Engineer: The target is an FHA domain-containing protein from Gemmatimonas. Its site mixes strands and loops rich in glycine, with scattered hydrophobic and charged side chains. How does a nanobody grip a surface that is so largely backbone?

The target sequence: MVEGHALRFSVPAEGTLQFLPGRLEIGAGLDAGREIRFVRVDGPNGIEVTFGRAEGELYRHIQLRDKTVSRSHARLQWRDQVWYLQNLSHTNPVVHNGVEMAGDAVQPLADGDSLEMGEVLFTFRSR

The starting nanobody: EVQLVESGGGVVQPGGSLRLSCVASRIDVSRRVMAWYRQTPGNQRDWLATIMRRGSTSYADSVKGRFTVSRDNAKNTVYLQMNSLRPEDTALYYCRDFFSNYWGQGTLVTVSS

Computed backbone of the complex, before any changes:
């Protein structure tokens, strides 16, 4: 279902995954009660993780199967020790701390922030 | 300013039931995403249940099937009906206005023989 459950990322030998600070606790939707942690995977545009109903690359994309989530809904980018949230959904914009994000707006995340993507709710924790 | 006041906690035997209430002032719970959490000493608050603006509900696996969140818009109150209580349900229970991050002071539930 939601592929952000990182229980089996670590390998006992070399190639151990490196987690970045921060996590999202899911408080509503099909995966309520689960949490998402972020693995450091460098890419051509730096470190980013996308969210949406569409399929995507392991560790670089979190698939949310809830029907109210857009195929491409949101992006988090890690830079300057901060996660930056960007809305990608025209039809059902991300709600950040109770405020619908305009267009392609970008906002930094802070500990305790609330996110809504369709009927899926998240609380961001910086640790 | 917003206030959330939880009540209905108490001491109950295993298998028993309690109904917690969260009375809100200065917000309209019918227009809010409201949630219940619980906390044991030395631990972070655990999410238990959410009721969305349109009335859909979500539950943590540990309480699914035993707890029910609901609200009475006329009384501006959110409820947590707790059935089949277990000793591990002993905790301080909090109500939360999810997006504004307002919390109540909590109500204590003790489940013991």

Analyst: It has to cover nonpolar patches while finding partners for the polar groups it buries. All structures and binding effects here are computed, not measured, and may be mistaken. Numbering is sequential along each chain. Each step makes swaps in the reference, the best binder so far.

Engineer: We begin with R54N/F98Q. R54 in CDR2 has no steady partner. F98 in CDR3 lies against target S114, L121 and F122, with a backbone hydrogen bond to S114. Is predicted binding better, or not?

Analyst: Not. It's worse, with no reliable pose. Glutamine probably covers that partly hydrophobic patch less well than a ring, though R54N may contribute.

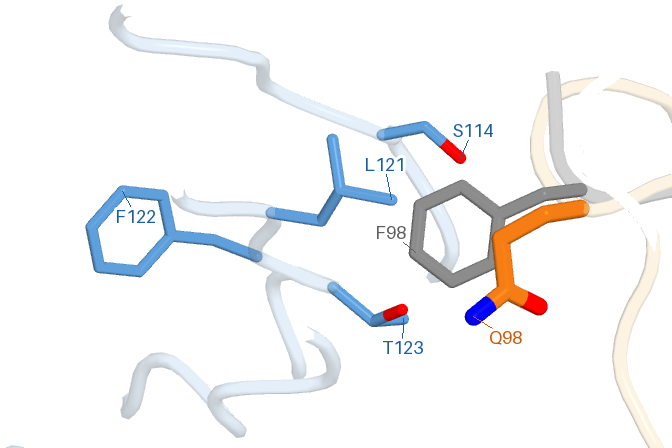
F98Q laid onto the earlier pose near target S114, L121 and F122, with the old side chain gray, the new one orange and target residues blue. In every panel, a dashed line is a polar contact in that particular model; the text goes by what most predictions agree on, which may be fewer bonds.

Engineer: Next is S56G/R96Y. S56 in CDR2 grazes target E119, and R96 in CDR3 hydrogen-bonds to target T123. How does predicted binding change?

Analyst: It erodes, and the placement becomes uncertain. Losing arginine's bond to T123 is a plausible cause, but glycine could also loosen CDR2.

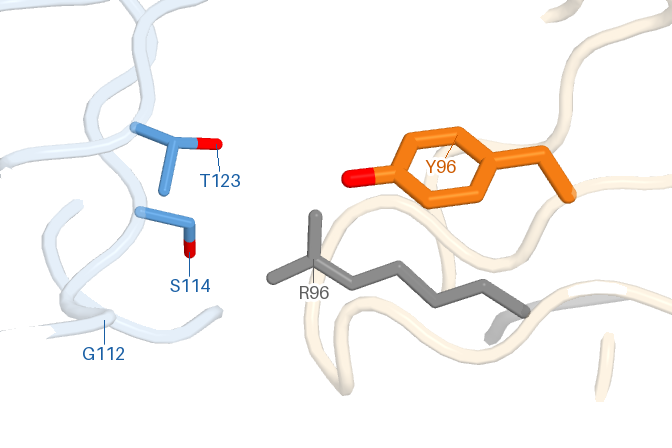
R96Y beside target G112, S114 and T123.

Engineer: Take F98Y/F99Y. F98 sits by target S114, L121 and F122, while its neighbor F99 spans target N97, G98, S114, E116 and L121. Would this be a setback?

Analyst: No, a large predicted advance, and it becomes the reference. Y98 keeps L121 and S114, backbone bond included. Y99 covers N97, G98 and E116 and hydrogen-bonds to E116, while binder R96 gains a bond to the target's G112 backbone. Tyrosine likely suits this mixed surface by adding a polar tip to the ring, though the swaps share the credit.

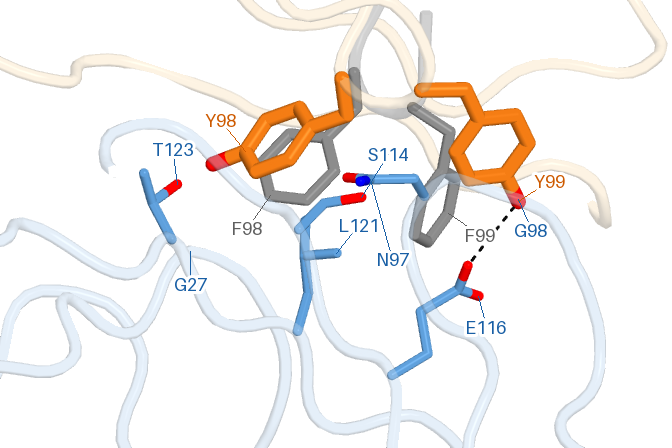
F98Y/F99Y among target N97, G98, S114, E116 and L121.

Engineer: Now M52F/Y99F. M52 in CDR2 touches target A28 and L121, and Y99 has that bond to E116. Stronger or weaker than the reference?

Analyst: Much weaker, by prediction. The pose shifts, with F52 against target E119 and L121, and F99 against S114, E116 and L121. Other contacts form, but binder framework residue W47 leaves target G27, A32 and G33. The missing hydroxyl, a rigid ring at 52, or both may unseat it.

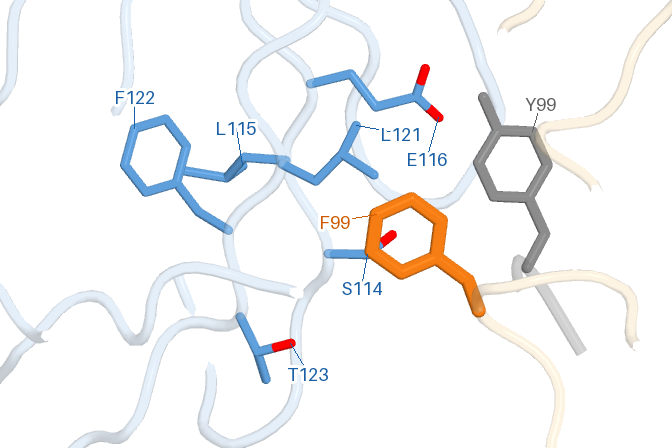
Y99F near target S114, E116 and L121, with the old binder laid onto the new pose.

Engineer: Consider S58K/R96S. S58 in CDR2 touches target A28 and bonds to the G29 backbone, while R96 bonds to target G112 and T123. Is binding expected to improve?

Analyst: No, it's far worse, and no dependable pose emerges. Lysine may be too long to sit against the backbone as serine does, and serine too short to replace arginine.

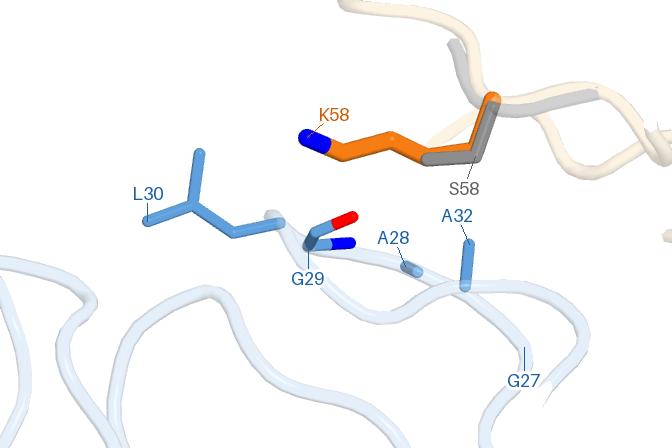
S58K laid onto the earlier pose beside target A28 and G29.

Engineer: What does S58L/Y98N do to predicted binding? S58 holds the target's A28 and G29, and Y98 rests on its S114 and L121.

Analyst: It erodes binding sharply, leaving the arrangement unresolved. Leucine has no hydroxyl to offer G29, and asparagine offers L121 little nonpolar surface. Either could be responsible.

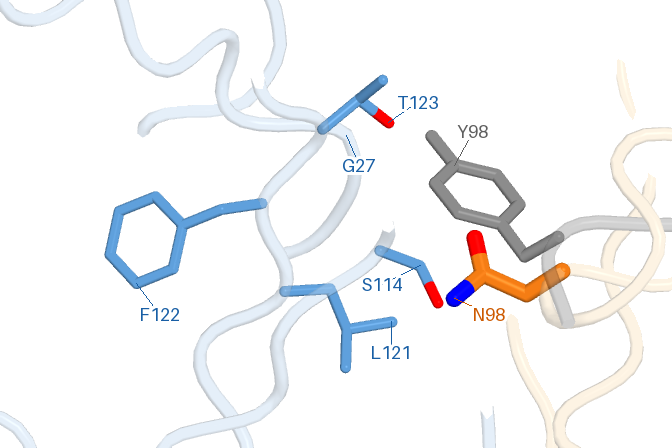
Y98N near target S114 and L121.

Engineer: Then V33P/N101D. V33 in CDR1 contacts target L121, and N101 in CDR3 contacts target G112. Does the binder lose ground?

Analyst: No, it gains a great deal in the prediction, and this is the new reference. P33 and D101 keep those contacts, and D101 adds a salt bridge to target R125, although binder R96 loses its G112 bond. Aspartate supplies a complementary charge at nearly the same size, and proline may stiffen CDR1. I can't separate their contributions.

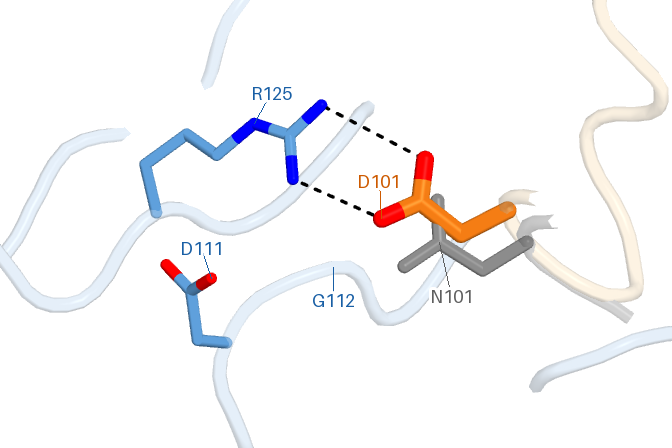
N101D beside target D111, G112 and R125.

Engineer: Next, T50V/D101Q. T50 in CDR2 hydrogen-bonds to the target's G27 backbone, and D101 pairs with R125. Is this variant stronger or weaker?

Analyst: Predicted to be far weaker. V50 touches target A28 but has no hydroxyl for G27. Q101 stays by target G112 and bonds to the D111 backbone, without the salt bridge. The replacements apparently don't repay the lost polar contacts.

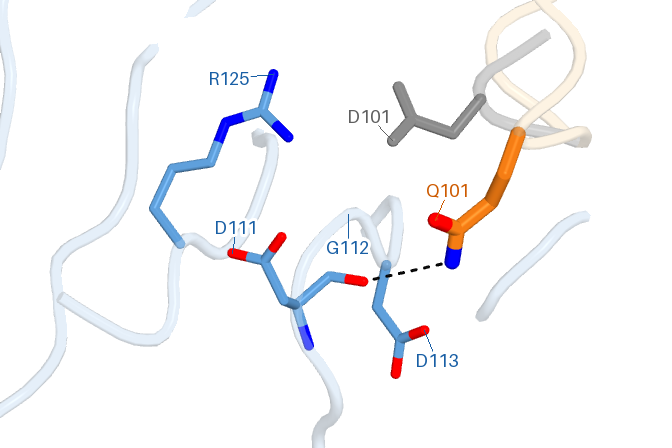
D101Q near target D111, G112 and R125.

Engineer: In M52K/D101Y, the old methionine lies across target A28, E119 and L121, and the aspartate meets G112 and R125. Is predicted binding any better?

Analyst: It's much worse, with no trustworthy pose. Lysine brings charge to a partly nonpolar patch, and tyrosine removes the charge facing R125. Both look costly, though that is inference.

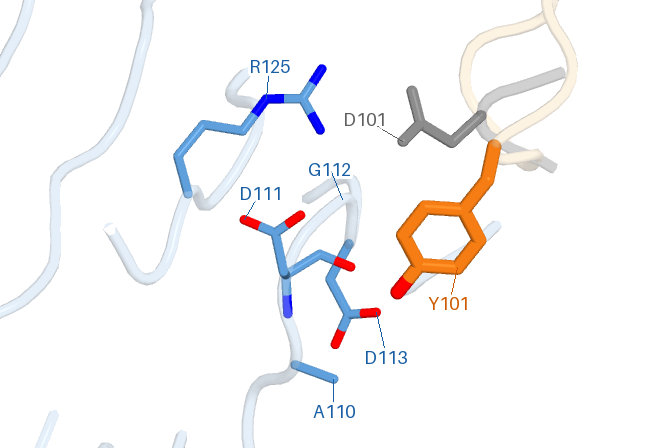
D101Y laid onto the earlier pose near target G112 and R125.

Engineer: Now P33Y/R54Y. P33 sits against target L121, and R54 only brushes target E119. Briefly, what's the expected effect?

Analyst: Binding falls steeply, and the binder has no clear placement. Tyrosine may be too bulky for proline's spot beside L121, but I can't exclude an effect from 54.

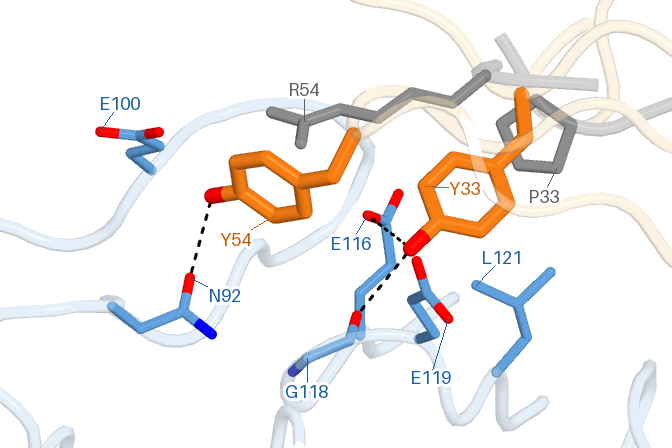
P33Y/R54Y around target E116, E119 and L121.

Engineer: S58H/Y98L replaces the serine at target A28 and G29 and the ring over S114 and L121. Would that set the binder back?

Analyst: Yes, predicted binding worsens greatly. H58 preserves serine's contacts and even adds a hydrogen bond to target E119. L98 keeps L121 but loses S114. That suggests leucine covers too little, although histidine could carry a cost the contacts don't show.

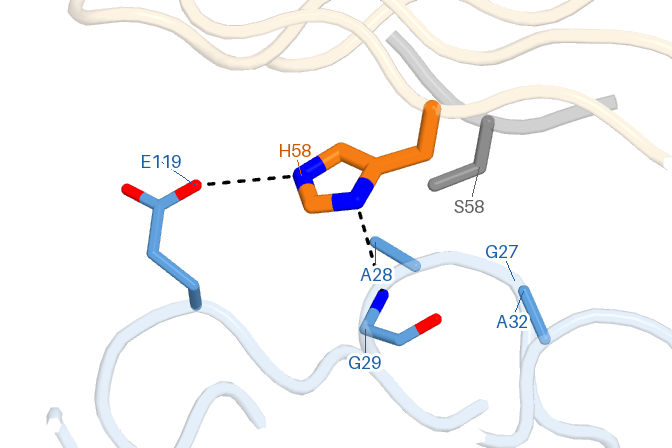
S58H beside target A28, G29 and E119.

Engineer: Take T50S/Y99R. T50 bonds to target G27, and Y99 covers target N97 and G98 while bonding to E116. Stronger or weaker?

Analyst: Much weaker in the model. S50 retains the G27 bond, and R99 touches target V95 and forms a salt bridge with E116. But it leaves N97 and G98, and binder D101 loses both G112 and R125. The new ion pair seems to come at the expense of CDR3's wider fit.

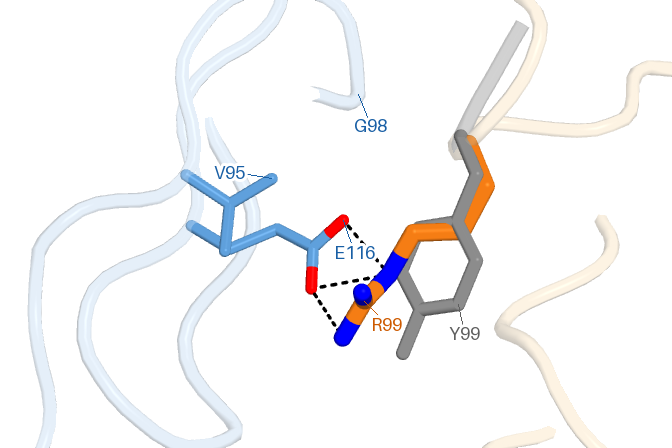
Y99R near target V95, G98 and E116, with the old binder laid onto the new pose.

Engineer: With P33L/Y99E, we change the proline on target L121 and the tyrosine at N97, G98 and E116. Does predicted binding improve, or not?

Analyst: Not. It's far worse, and the pose is in doubt. Glutamate would put a negative charge near target E116, a likely repulsion, and leucine may crowd L121.

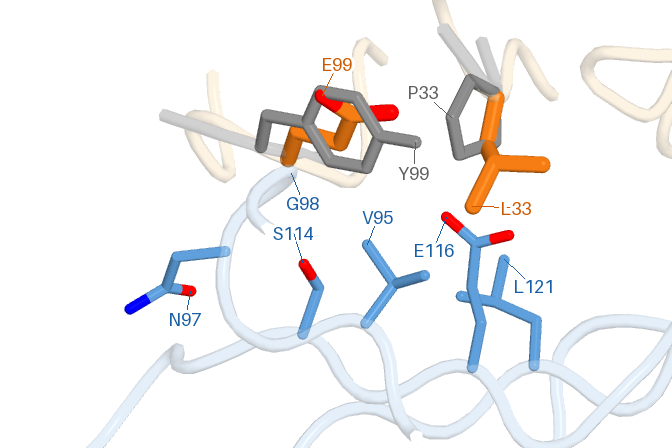
P33L/Y99E around target N97, G98, E116 and L121.

Engineer: Next is R96Y/Y98L. R96 lies against and bonds to target T123, though close to the like charge of target R125. Y98 covers S114 and L121. How does binding respond?

Analyst: The prediction drops heavily. Y96 hydrogen-bonds to R125 but gives up T123, L98 again holds only L121, and binder D101 sits near the like charge of target D111. Relieving the arginine repulsion apparently can't offset those changes.

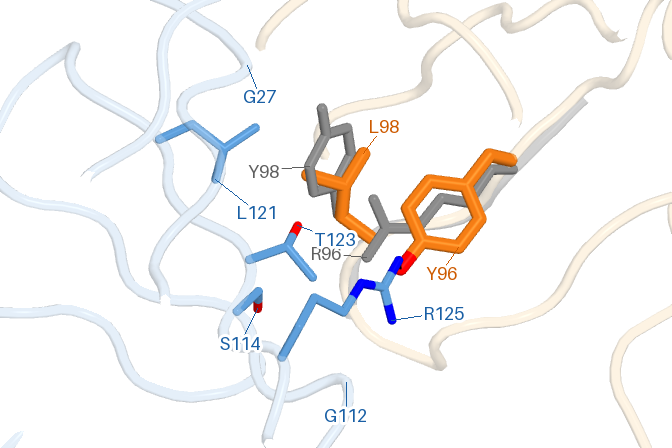
R96Y/Y98L near target S114, L121, T123 and R125.

Engineer: Consider R53Y/S58K. R53 in CDR2 forms a salt bridge with target E116, and S58 meets A28 and G29. Is this a move backward?

Analyst: Yes, modelled binding worsens. Y53 finds no steady partner, and K58 leaves serine's spot for a salt bridge with target E119. Binder T50 loses its G27 bond, and W47 slides from target G27 and G33 to A28 and G29. The long lysine may pull this edge out of register.

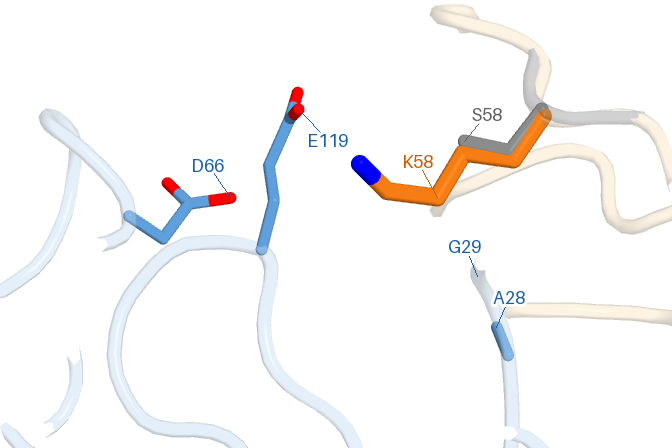
S58K near target A28, G29 and E119, with the old binder laid onto the new pose.

Engineer: Now R32I/Y99I. R32 in CDR1 makes no lasting contact, while Y99 reaches target N97, G98 and E116. Is the result stronger or weaker than the reference?

Analyst: Weaker, as computed. I32 also has no steady partner. I99 keeps N97 and G98 but loses E116, and binder Y98 comes off target S114. Isoleucine lacks tyrosine's reach and hydroxyl, which probably matters here.

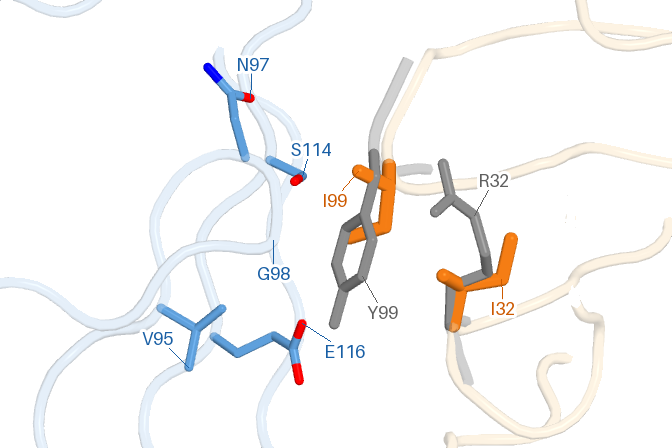
R32I/Y99I with target N97, G98, S114 and E116.

Engineer: R53Y/R54Q changes the arginine paired with target E116 and the one grazing E119. Is predicted binding better?

Analyst: Not better; about unchanged, so the reference stays. This time Y53 lies against E116 and hydrogen-bonds to it, perhaps standing in for the salt bridge. Q54 has no steady partner, and binder M52 and S56 lose their contacts with E119. Neither arginine's charge seems essential.

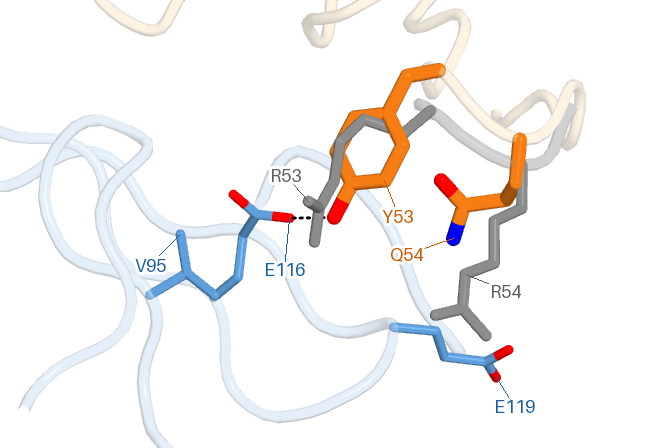
R53Y/R54Q near target V95, E116 and E119.

Engineer: What about R54Q/R96P? R54 skims target E119, and R96 holds T123. What happens to expected binding?

Analyst: It erodes. Q54 still skims E119, but P96 has no steady contact. Since R54Q was tolerated alongside R53Y, suspicion falls on proline, which drops the T123 bond and may distort CDR3.

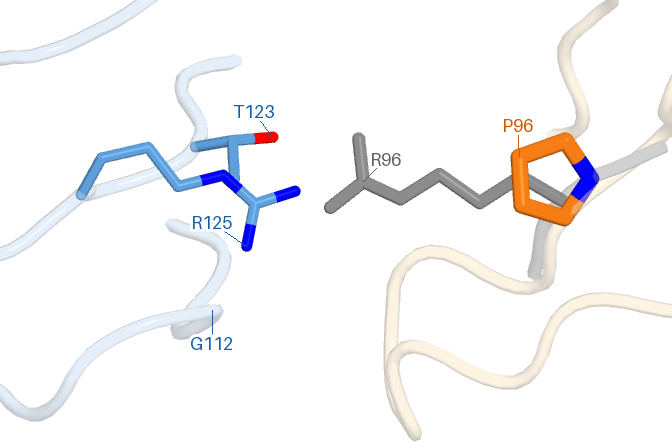
R96P beside target G112, T123 and R125.

Engineer: P33A/S58A trims the proline against target L121 and the serine at A28 and G29. Would that cost the binder anything?

Analyst: Yes, predicted binding is far worse. A33 makes only glancing contact with target L121 and E116. A58 keeps A28 but loses the G29 bond. Alanine seems to offer too little surface at one position and no hydroxyl at the other.

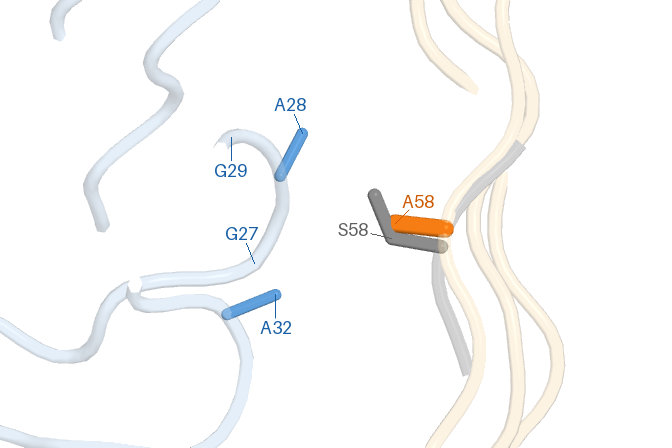
S58A beside target G27, A28 and G29.

Engineer: Which design comes out best, and what does this target want?

Analyst: The best carries V33P/F98Y/F99Y/N101D. It is predicted to bind far better than the start, with a confidently modelled interface.

Its sequence: EVQLVESGGGVVQPGGSLRLSCVASRIDVSRRPMAWYRQTPGNQRDWLATIMRRGSTSYADSVKGRFTVSRDNAKNTVYLQMNSLRPEDTALYYCRDYYSDYWGQGTLVTVSS

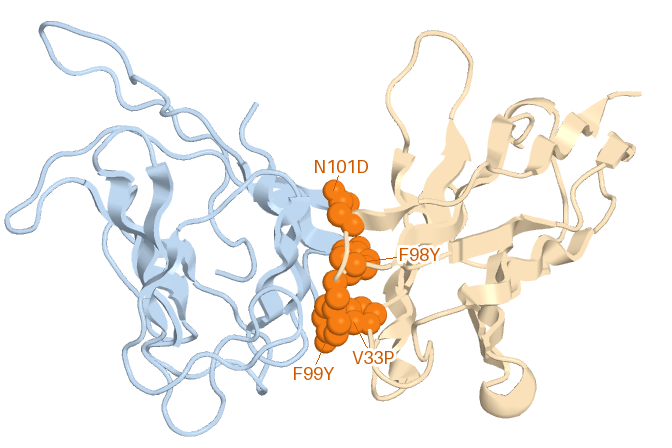
The whole final complex, with the target pale blue, the binder pale orange and the side chains that differ from the start as orange spheres.

Analyst: In CDR3, the predictions favor Y98 covering target S114 and L121, and Y99 covering N97 and G98 with a hydrogen bond to E116. They favor a short acid at binder 101 facing target R125, and arginine at binder 96 reaching T123 despite the nearby positive charge.

Elsewhere, they favor compact P33 and flexible, nonpolar M52 against target L121. Along the target's glycine-rich edge, W47 supplies a broad surface, while the small hydroxyl side chains of T50 and S58 bond to the backbone at G27 and G29. Binder 53 appears to accept arginine or tyrosine as a partner for E116, and 54 contributes little directly.

Swaps came in pairs, so these individual preferences are inferences. The predictions argue against removing the rings at 98 and 99, placing an acid opposite E116, much more or less bulk at 33, and gaining a salt bridge at the cost of the surrounding fit.